The target is the mini-circle protein from Actinomycetota, or possibly one domain of it. The site is a stretch of loop and a neighbouring helix, where small hydrophobic side chains and exposed backbone lie among charged residues.

Target sequence: MFAAPEDDPREGRPGRGERDTLEGYLRAYRQTLELKCAGLDPEGLAARSVAPSTLSLLGLVRHSANVECHWFRRVIEGRDVVDPFASDVDPDADFNGALANPGCVAEAFGAWHAEIDHAEGVLAGIENLGRRVPWRGEELEVRDIVVHLIEEYARHCGHADLLRERVDGRAGQ

Starting design, a 63-residue minibinder: MTEEQRAYVEASARRMKLVLEHAARKLEELGEDADPDAVVRVLENAREQIDDALKALEKYLRQ

Folding the sequences together gives this model.
């Protein structure tokens, strides 16, 4: 395991049932990405350490902030807002803007945590995960969106595992 | 103010500028004959993003 048991925030899995199960996995993966970034300086966080990929840990944090905003503010709430790290001119701004400096690091984590806090509030206000929302001319249930977010985070946590290992040799889930 | 705090404040300001620019563009697209409800929705969306960003900034600076 990446963290020793006493340092691992993921051990308090919620109770049973659909909502607790889905929210528990989503929370665990958010915490996993946080753990994979822990203890690195800005250079390590911004490192594109798995050539030829342009992925970096900091880029994944910025990307995750966009993903949280997209699904919770824009899709579930139907709000016309801008994603934290979007650009009208650069479709890869979340990764290309992940620079090795303290301001970029602080902004990325601050925005990501703020979007998580908002997303948790949105989800808490939904009584039935079967509630449908419009998306691309169809309807999605909120549970579908939560599962998609779990999938999104799981895939990127796998990327983070390799990125982190290349930065400083630390490995594990 | 530490170097890290200054960097965070500057980054937060850049983020809020983007939110304000987005709202301005949406108001311009609506034009002078816009439905009042559409104008209110643009302003409410911007207010929410700004409020969330300010809460995060204040929380950070209180550390």
């Amino acid at each position: 395991m990446f963290a020793a048991p006493e340092d691992d925030p993921r051990e308090g899995r919620p109770g049973r049932g659909e909502r607790d199960t889905l929210e528990g996995y989503l929370r665990a993966y958010r915490q996993t990405l946080e753990l994979k970034c822990a203890g690195l300086d800005p250079e390590g966080l911004a490192a594109r350490s798995v050539a030829p990929s342009t992925l970096s840990l900091l880029g994944l944090v910025r990307h995750s902030a966009n993903v949280e905003c997209h699904w919770f503010r824009r899709v579930i709430e139907g709000r016309d807002v801008v994603d934290p790290f979007a650009s009208d001119v650069d479709p890869d701004a979340d990764f290309n803007g992940a620079l090795a400096n303290p301001g970029c690091v602080a902004e990325a984590f601050g925005a990501w945590h703020a979007e998580i806090d908002h997303a948790e509030g949105v989800l808490a206000g939904i009584e039935n995960l079967g509630r449908r929302v419009p998306w691309r001319g169809e309807e999605l249930e909120v549970r579908d969106i939560v599962v998609h977010l779990i999938e999104e985070y799981a895939r990127h946590c796998g990327h983070a595992d390799l990125l982190r290992e290349r930065v400083d040799g630390r490995a594990g889930q | 103010m530490t170097e890290e705090q200054r960097a965070y404040v500057e980054a937060s300001a850049r983020r809020m500028k983007l939110v304000l620019e987005h709202a301005a563009r949406k108001l311009e697209e609506l034009g002078e004959d816009a439905d009042p409800d559409a104008v209110v929705r643009v302003l409410e969306n911007a207010r929410e993003q700004i409020d969330d960003a300010l809460k995060a900034l204040e929380k950070y600076l209180r550390q």

All structures and binding effects here are computed rather than measured, and may be mistaken.

At the start, the binder's first helix runs from the target's A106 and E107 along the loop spanning D80 to D88, while its second helix meets the target around R79 and V81. Each round makes substitutions in the reference, the best binder so far. They are carried forward only if the variant scores above it.

## Round 1: N45D and Q49A

Q: On the binder's second helix, N45 rests against the target's R79 and V81, while Q49 touches V81 and hydrogen-bonds to the V82 backbone. What do N45D and Q49A do?

A: The variant scores below the reference, with no reliable placement on the target. Alanine cannot make glutamine's side-chain hydrogen bond, a plausible cost, but either substitution could be responsible.

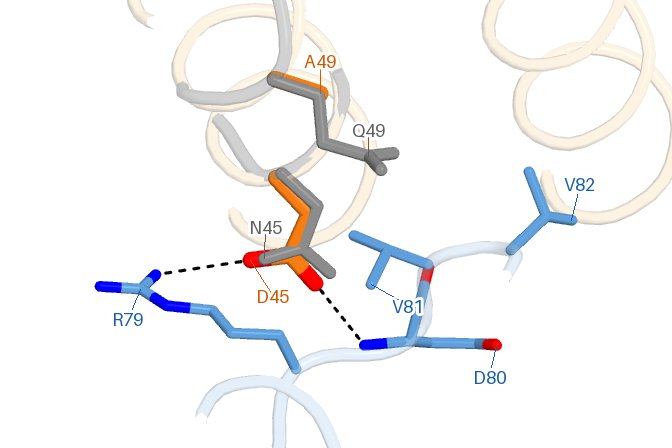
N45D and Q49A near target R79, D80, V81 and V82, with old side chains gray, new ones orange and target residues blue. Throughout, dashed lines are the polar contacts of just the one model drawn; the text counts only contacts that most of the models share.

## Round 2: E4S and A11G

Q: On the binder's first helix, E4 has no stable contact and A11 lies against the target's E107. What follows from E4S and A11G?

A: This pair scores far above the reference and replaces it. S4 meets the target's P102 and hydrogen-bonds to the G103 backbone, while G11 only grazes E107. The binder's Y8 now reaches G103, and target E107 gains a backbone hydrogen bond from S12 and a salt bridge from R15, though a few loop contacts disappear. Smaller side chains may let the helix settle closer, but neither substitution can be credited alone.

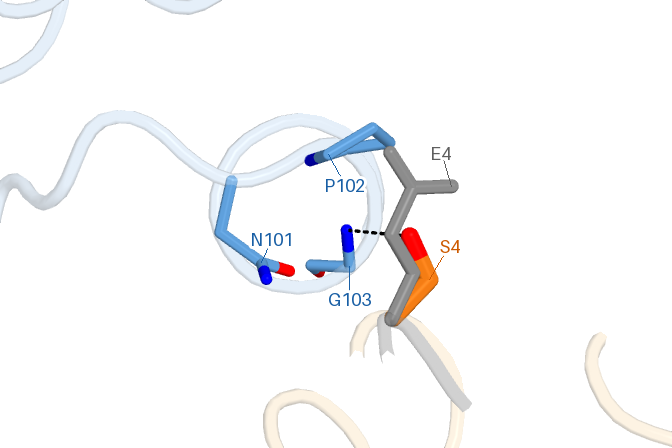
E4S near target N101, P102 and G103, with the old binder laid onto the new pose.

## Round 3: Q49W

Q: The binder's Q49 still touches the target's V81 and bonds to the V82 backbone. How does Q49W fare?

A: It scores far below the reference. The binder is modelled in a different position, with W49 against the target's A38, R164 and R170. The bulky ring probably cannot fit where the slim amide met the loop.

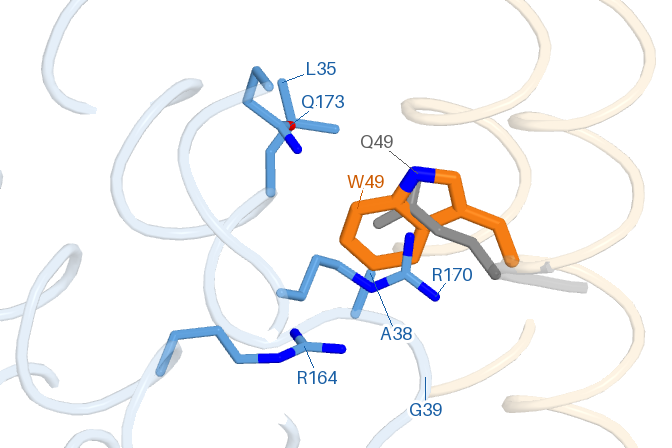
Q49W near target A38, R164 and R170, with the old binder laid onto the new pose.

## Round 4: R15Y and Q49E

Q: The binder's R15 lies over the target's P84 and F85, bonds to the P84 backbone and pairs with E107. Q49 holds the target loop at V81 and V82. What about R15Y with Q49E?

A: Together they score far below the reference. Y15 touches the target's V82 and P84 but makes no salt bridge. E49 keeps V81 and loses the backbone bond, perhaps because a carboxylate has no hydrogen to donate. The binder's S12 also loses its bond to E107.

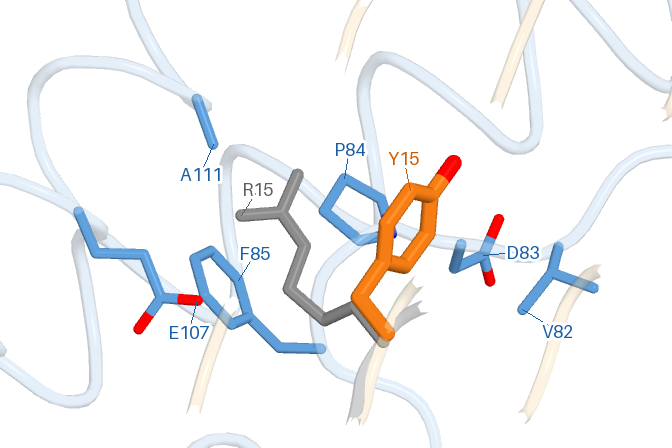
R15Y near target V82, P84, F85 and E107.

## Round 5: Y8T and R15M

Q: The binder's Y8 covers the target's G103, A106 and E107, and R15 links E107 with P84 and F85. Where do Y8T and R15M leave the design?

A: It scores far below the reference, and no dependable complex emerges. Threonine lacks the broad ring and methionine lacks the charge, so both may loosen the predicted hold on the target helix.

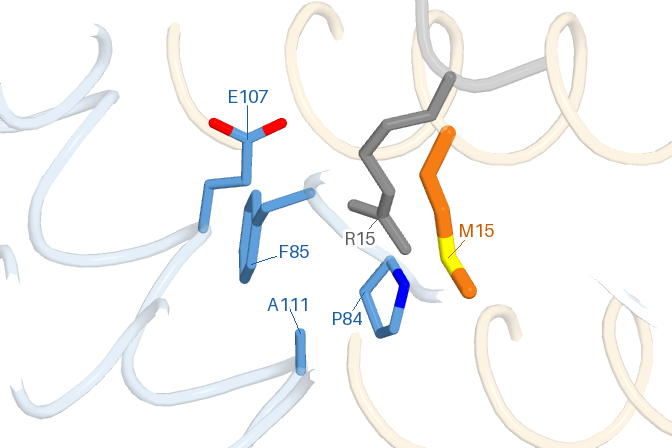
R15M near target P84, F85, E107 and A111.

## Round 6: H22N

Q: Further along the binder's first helix, H22 hydrogen-bonds to the target's D80 and sits against D80 and V82. What does H22N do?

A: This single substitution scores far below the reference and leaves the binder's position uncertain. Asparagine can also form hydrogen bonds, which suggests that histidine's reach or flat ring matters here.

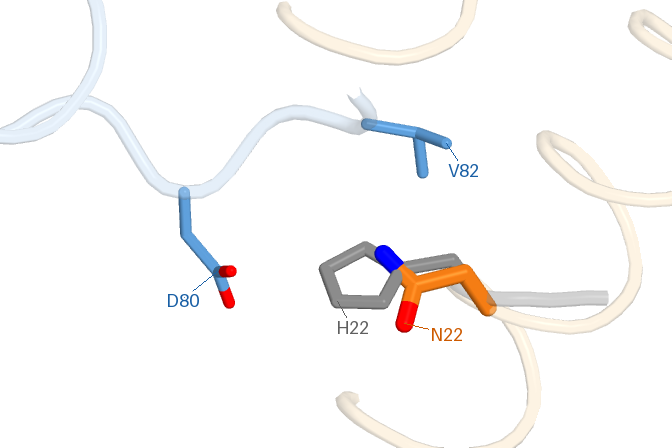
H22N near target D80 and V82, with the variant laid onto the earlier design's pose.

## Round 7: E3N

Q: Near the binder's N-terminus, E3 just brushes the target's N101. What comes of E3N?

A: It scores about level with the reference and is not kept. N3 brushes N101 too, so this side chain probably contributes little. The binder's R15 loses its bond to the target's P84 backbone at no evident cost.

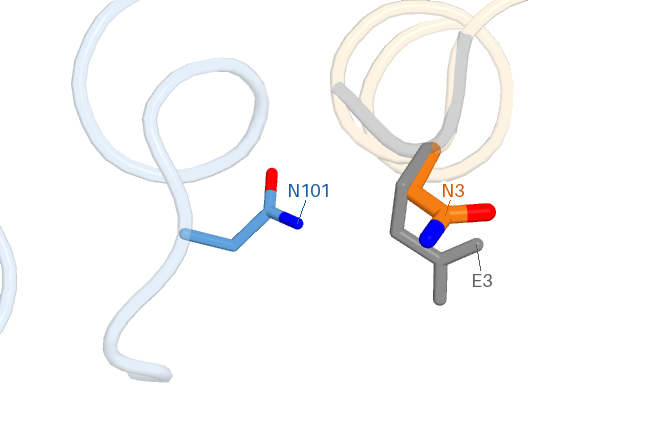
E3N near target N101.

## Round 8: Y8F and Q49N

Q: Y8F removes a hydroxyl from the ring covering the target's G103, A106 and E107. Q49N shortens the amide at the target's V81 and V82. How does the pair compare?

A: The result scores far below the reference. N49 keeps both contacts, while F8 loses G103. Despite some added loop contacts, the binder's S12 loses its bond to target E107, and R15 loses F85 and its P84 bond. The first helix may be seated differently, through either substitution.

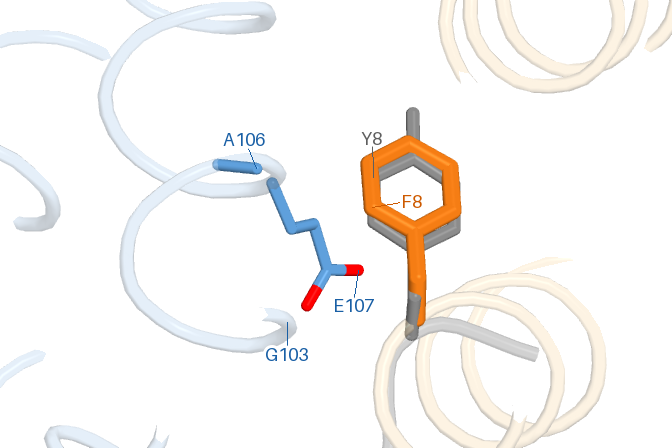
Y8F near target G103, A106 and E107.

## Round 9: E3H and Y8L

Q: The binder's E3 skims the target's N101, and Y8 spans G103, A106 and E107. What happens with E3H and Y8L?

A: They score far below the reference. H3 finds no lasting partner, and L8 keeps the target's G103 and E107 but misses A106. Since position 3 tolerated asparagine, the missing ring is the likelier cause, though it is not isolated.

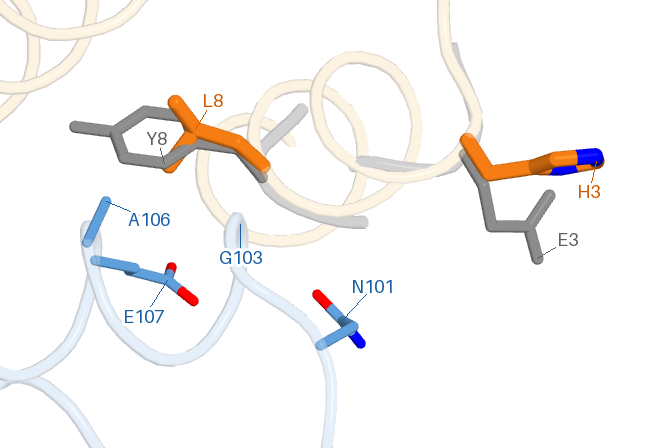
Y8L and E3H near target N101, G103, A106 and E107.

## Round 10: R15V

Q: The binder's R15 reaches both P84 and F85 on the target loop and E107 on the target helix. What does R15V do alone?

A: Valine scores far below arginine, with no trustworthy binding position. Short, uncharged and less suited to a helix, it presumably cannot bridge the two parts of the site.

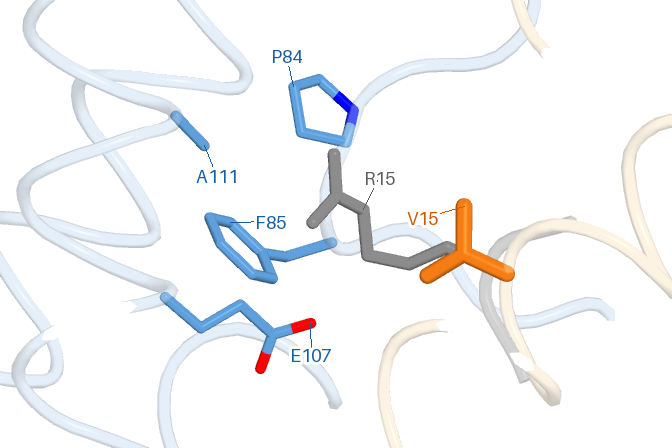
R15V near target P84, F85 and E107, with the variant laid onto the earlier design's pose.

## Round 11: E3R and R15T

Q: E3R adds an arginine at the light contact with target N101, while R15T removes the one at target P84, F85 and E107. What is the net effect?

A: The design scores far below the reference. It docks differently, with T15 touching the target's A38 and hydrogen-bonding to its E34, while R3 holds no steady contact. Arginine's value appears to depend on its location.

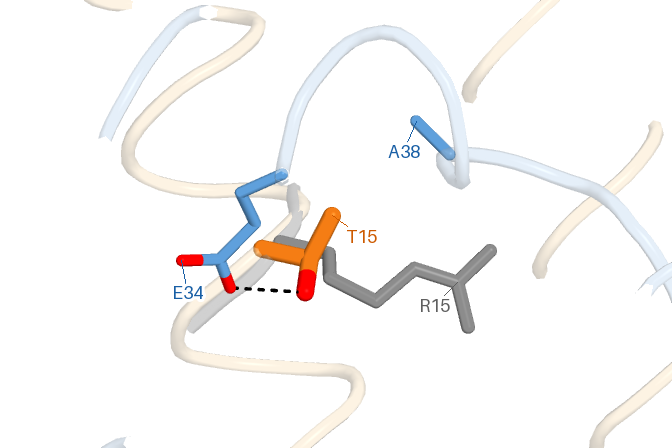
R15T near target E34 and A38, with the old binder laid onto the new pose.

## Round 12: S4E and N45D

Q: The binder's S4 touches the target's P102 and bonds to the G103 backbone, and N45 leans on target V81. How do S4E and N45D fare?

A: The combination scores far below the reference. D45 gains a salt bridge to the target's R79 and a bond to the D80 backbone, but E4 lacks serine's bond and Y8 slips off G103. The gains at the loop may fail to offset a poorer fit at the target helix.

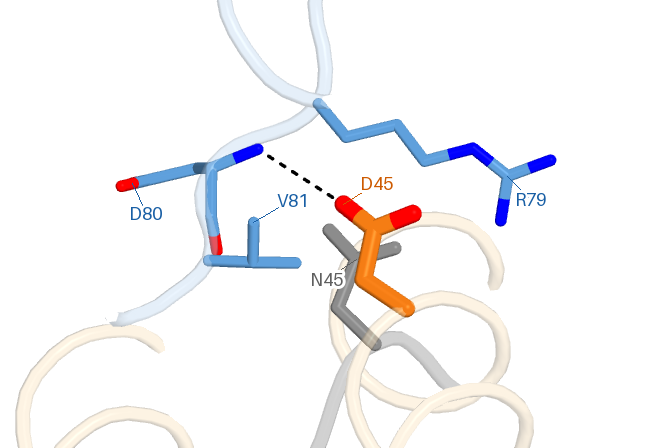
N45D near target R79, D80 and V81.

## Round 13: Y8I and K26N

Q: Toward opposite ends of the binder's first helix, Y8 covers the target's G103, A106 and E107, and K26 forms a salt bridge with target D80. What about Y8I with K26N?

A: This variant scores far below the reference and has no convincing docked arrangement. Removing both ring and charge may release both ends of the helix, though their shares are unknown.

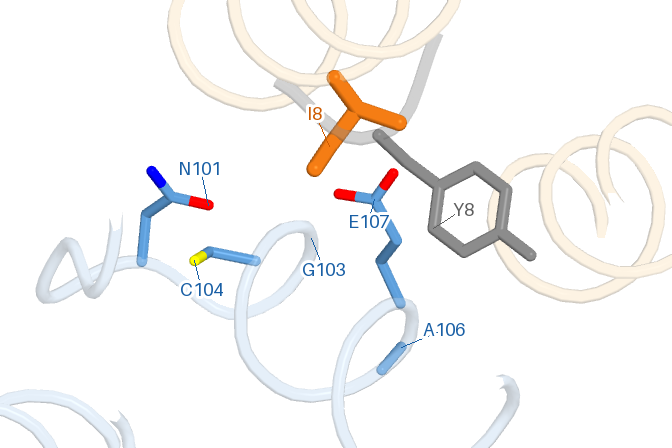
Y8I near target G103, A106 and E107.

## Round 14: L18Q

Q: On the binder's first helix, L18 makes only glancing contact with the target's V82, A86, S87 and D88. What does L18Q do?

A: It scores above the reference and is carried forward. Q18 hydrogen-bonds to the target's A86 backbone, and the binder's E21 no longer sits near the like-charged D88, although R15 loses its P84 bond. An amide probably suits this exposed backbone better than leucine does.

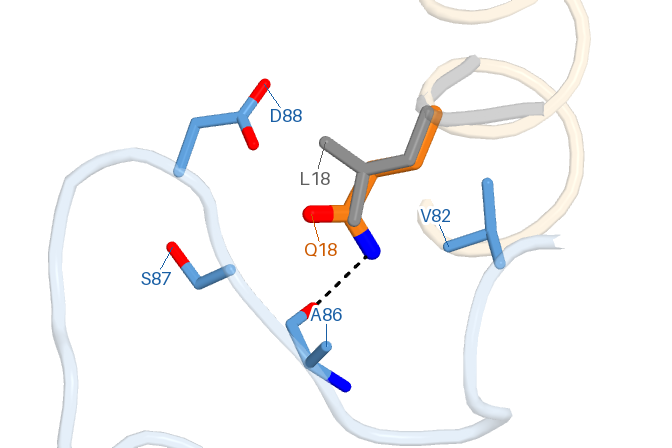
L18Q near target V82, A86, S87 and D88.

## Round 15: A7G and Q18N

Q: The binder's A7 grazes the target's N101, G103 and C104, and Q18 bonds to the target's A86 backbone. What follows from A7G and Q18N?

A: The pair scores above the reference and takes its place. G7 still only grazes the target, N18 keeps the A86 bond, and the binder's E3 gains a backbone hydrogen bond to N101. Shorter side chains may allow a closer approach, but their effects cannot be separated.

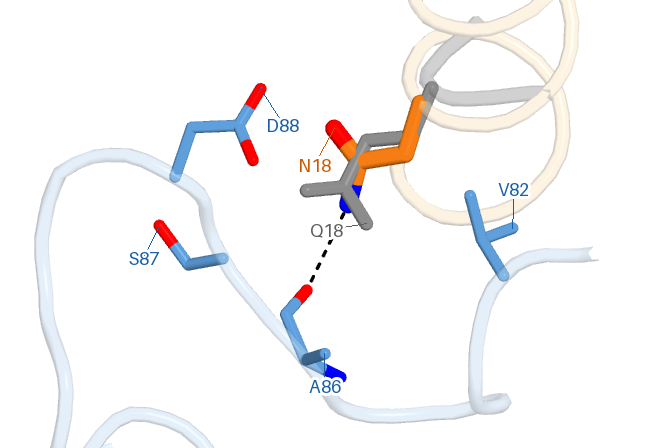
Q18N near target V82, A86, S87 and D88.

## Round 16: S4V and E48M

Q: The binder's S4 now simply rests on the target's P102, while E48, on the second helix, pairs with target R79. How do S4V and E48M compare?

A: They score far below the reference. Both new residues touch the same partners, but the salt bridge is gone. So are the binder's E3 and S12 backbone bonds and Y8's contact with target G103, despite gains elsewhere. Branched valine may crowd the target helix, and the lost charge may add to the cost.

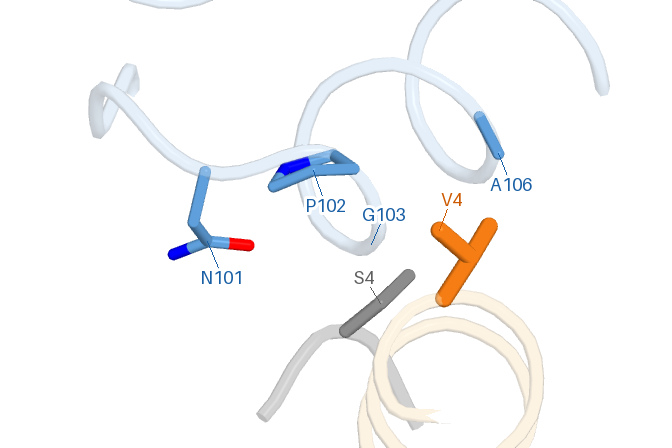
S4V near target N101, P102, G103 and A106.

## Round 17: Y8S and V19F

Q: The binder's Y8 lies across the target's G103, A106 and E107, and V19 touches target V82. What happens with Y8S and V19F?

A: The variant scores far below the reference. F19 reaches the target's V82 and P84, but S8 scarcely meets G103 and A106, and the binder's E3, N18 and N45 lose hydrogen bonds. A ring at position 19 apparently cannot stand in for one at 8, and may itself disturb the fit.

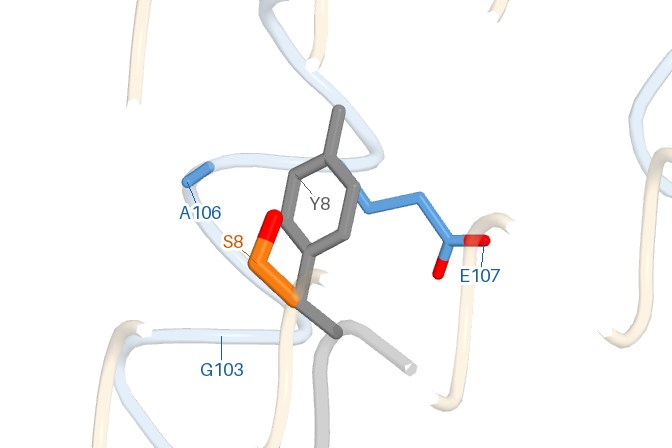
Y8S near target G103, A106 and E107.

## Round 18: R25E

Q: Late in the binder's first helix, R25 forms a salt bridge with the target's D88. What does the charge reversal R25E do?

A: It scores about even with the reference and is not kept. E25 now places a negative charge near D88. The contacts do not explain the tolerance, though water may screen this pair.

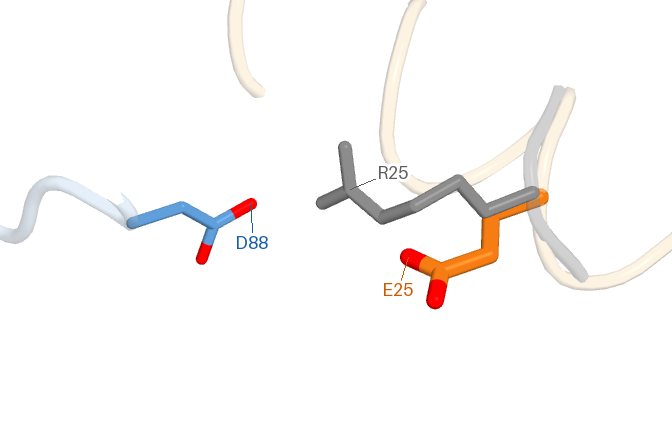
R25E near target D88.

## What the target wants

The best design comes from round 15. It carries E4S, A7G, A11G and L18N relative to the start, scores far above it, and has a confidently predicted interface.

Final sequence: MTESQRGYVEGSARRMKNVLEHAARKLEELGEDADPDAVVRVLENAREQIDDALKALEKYLRQ

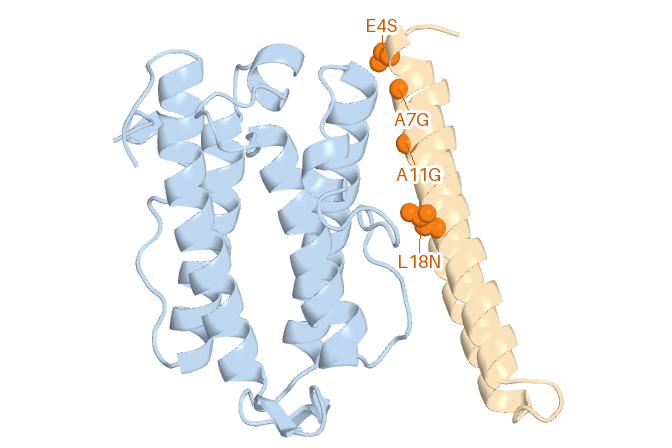
The whole final complex, with the target pale blue, the binder pale orange and side chains that differ from the start as orange spheres.

The predictions favor a binder whose first helix joins the target's helix to its loop. Single substitutions give the clearest support to R15, long and positive between target P84, F85 and E107; H22, a hydrogen-bonding ring at target D80 and V82; and, on the second helix, Q49, a slim amide at the V82 backbone. Tyrosine at 8 also appears important, although it was only ever replaced alongside another residue.

Facing the target's N101 to E107, the predictions favor small residues at binder positions 4, 7 and 11, on evidence from paired substitutions. At 18 they favor an amide that can reach the target's A86 backbone. The binder's K26, N45 and E48 complete the modelled interface around target R79 to V81, while E3N and R25E suggest some freedom at positions 3 and 25.

They disfavor bulk at 4 or 49, shorter side chains at 15 or 22, and giving up the tyrosine at 8. They also warn against judging by salt bridges alone: one can be lost harmlessly, and another gained in a design whose predicted binding is far poorer.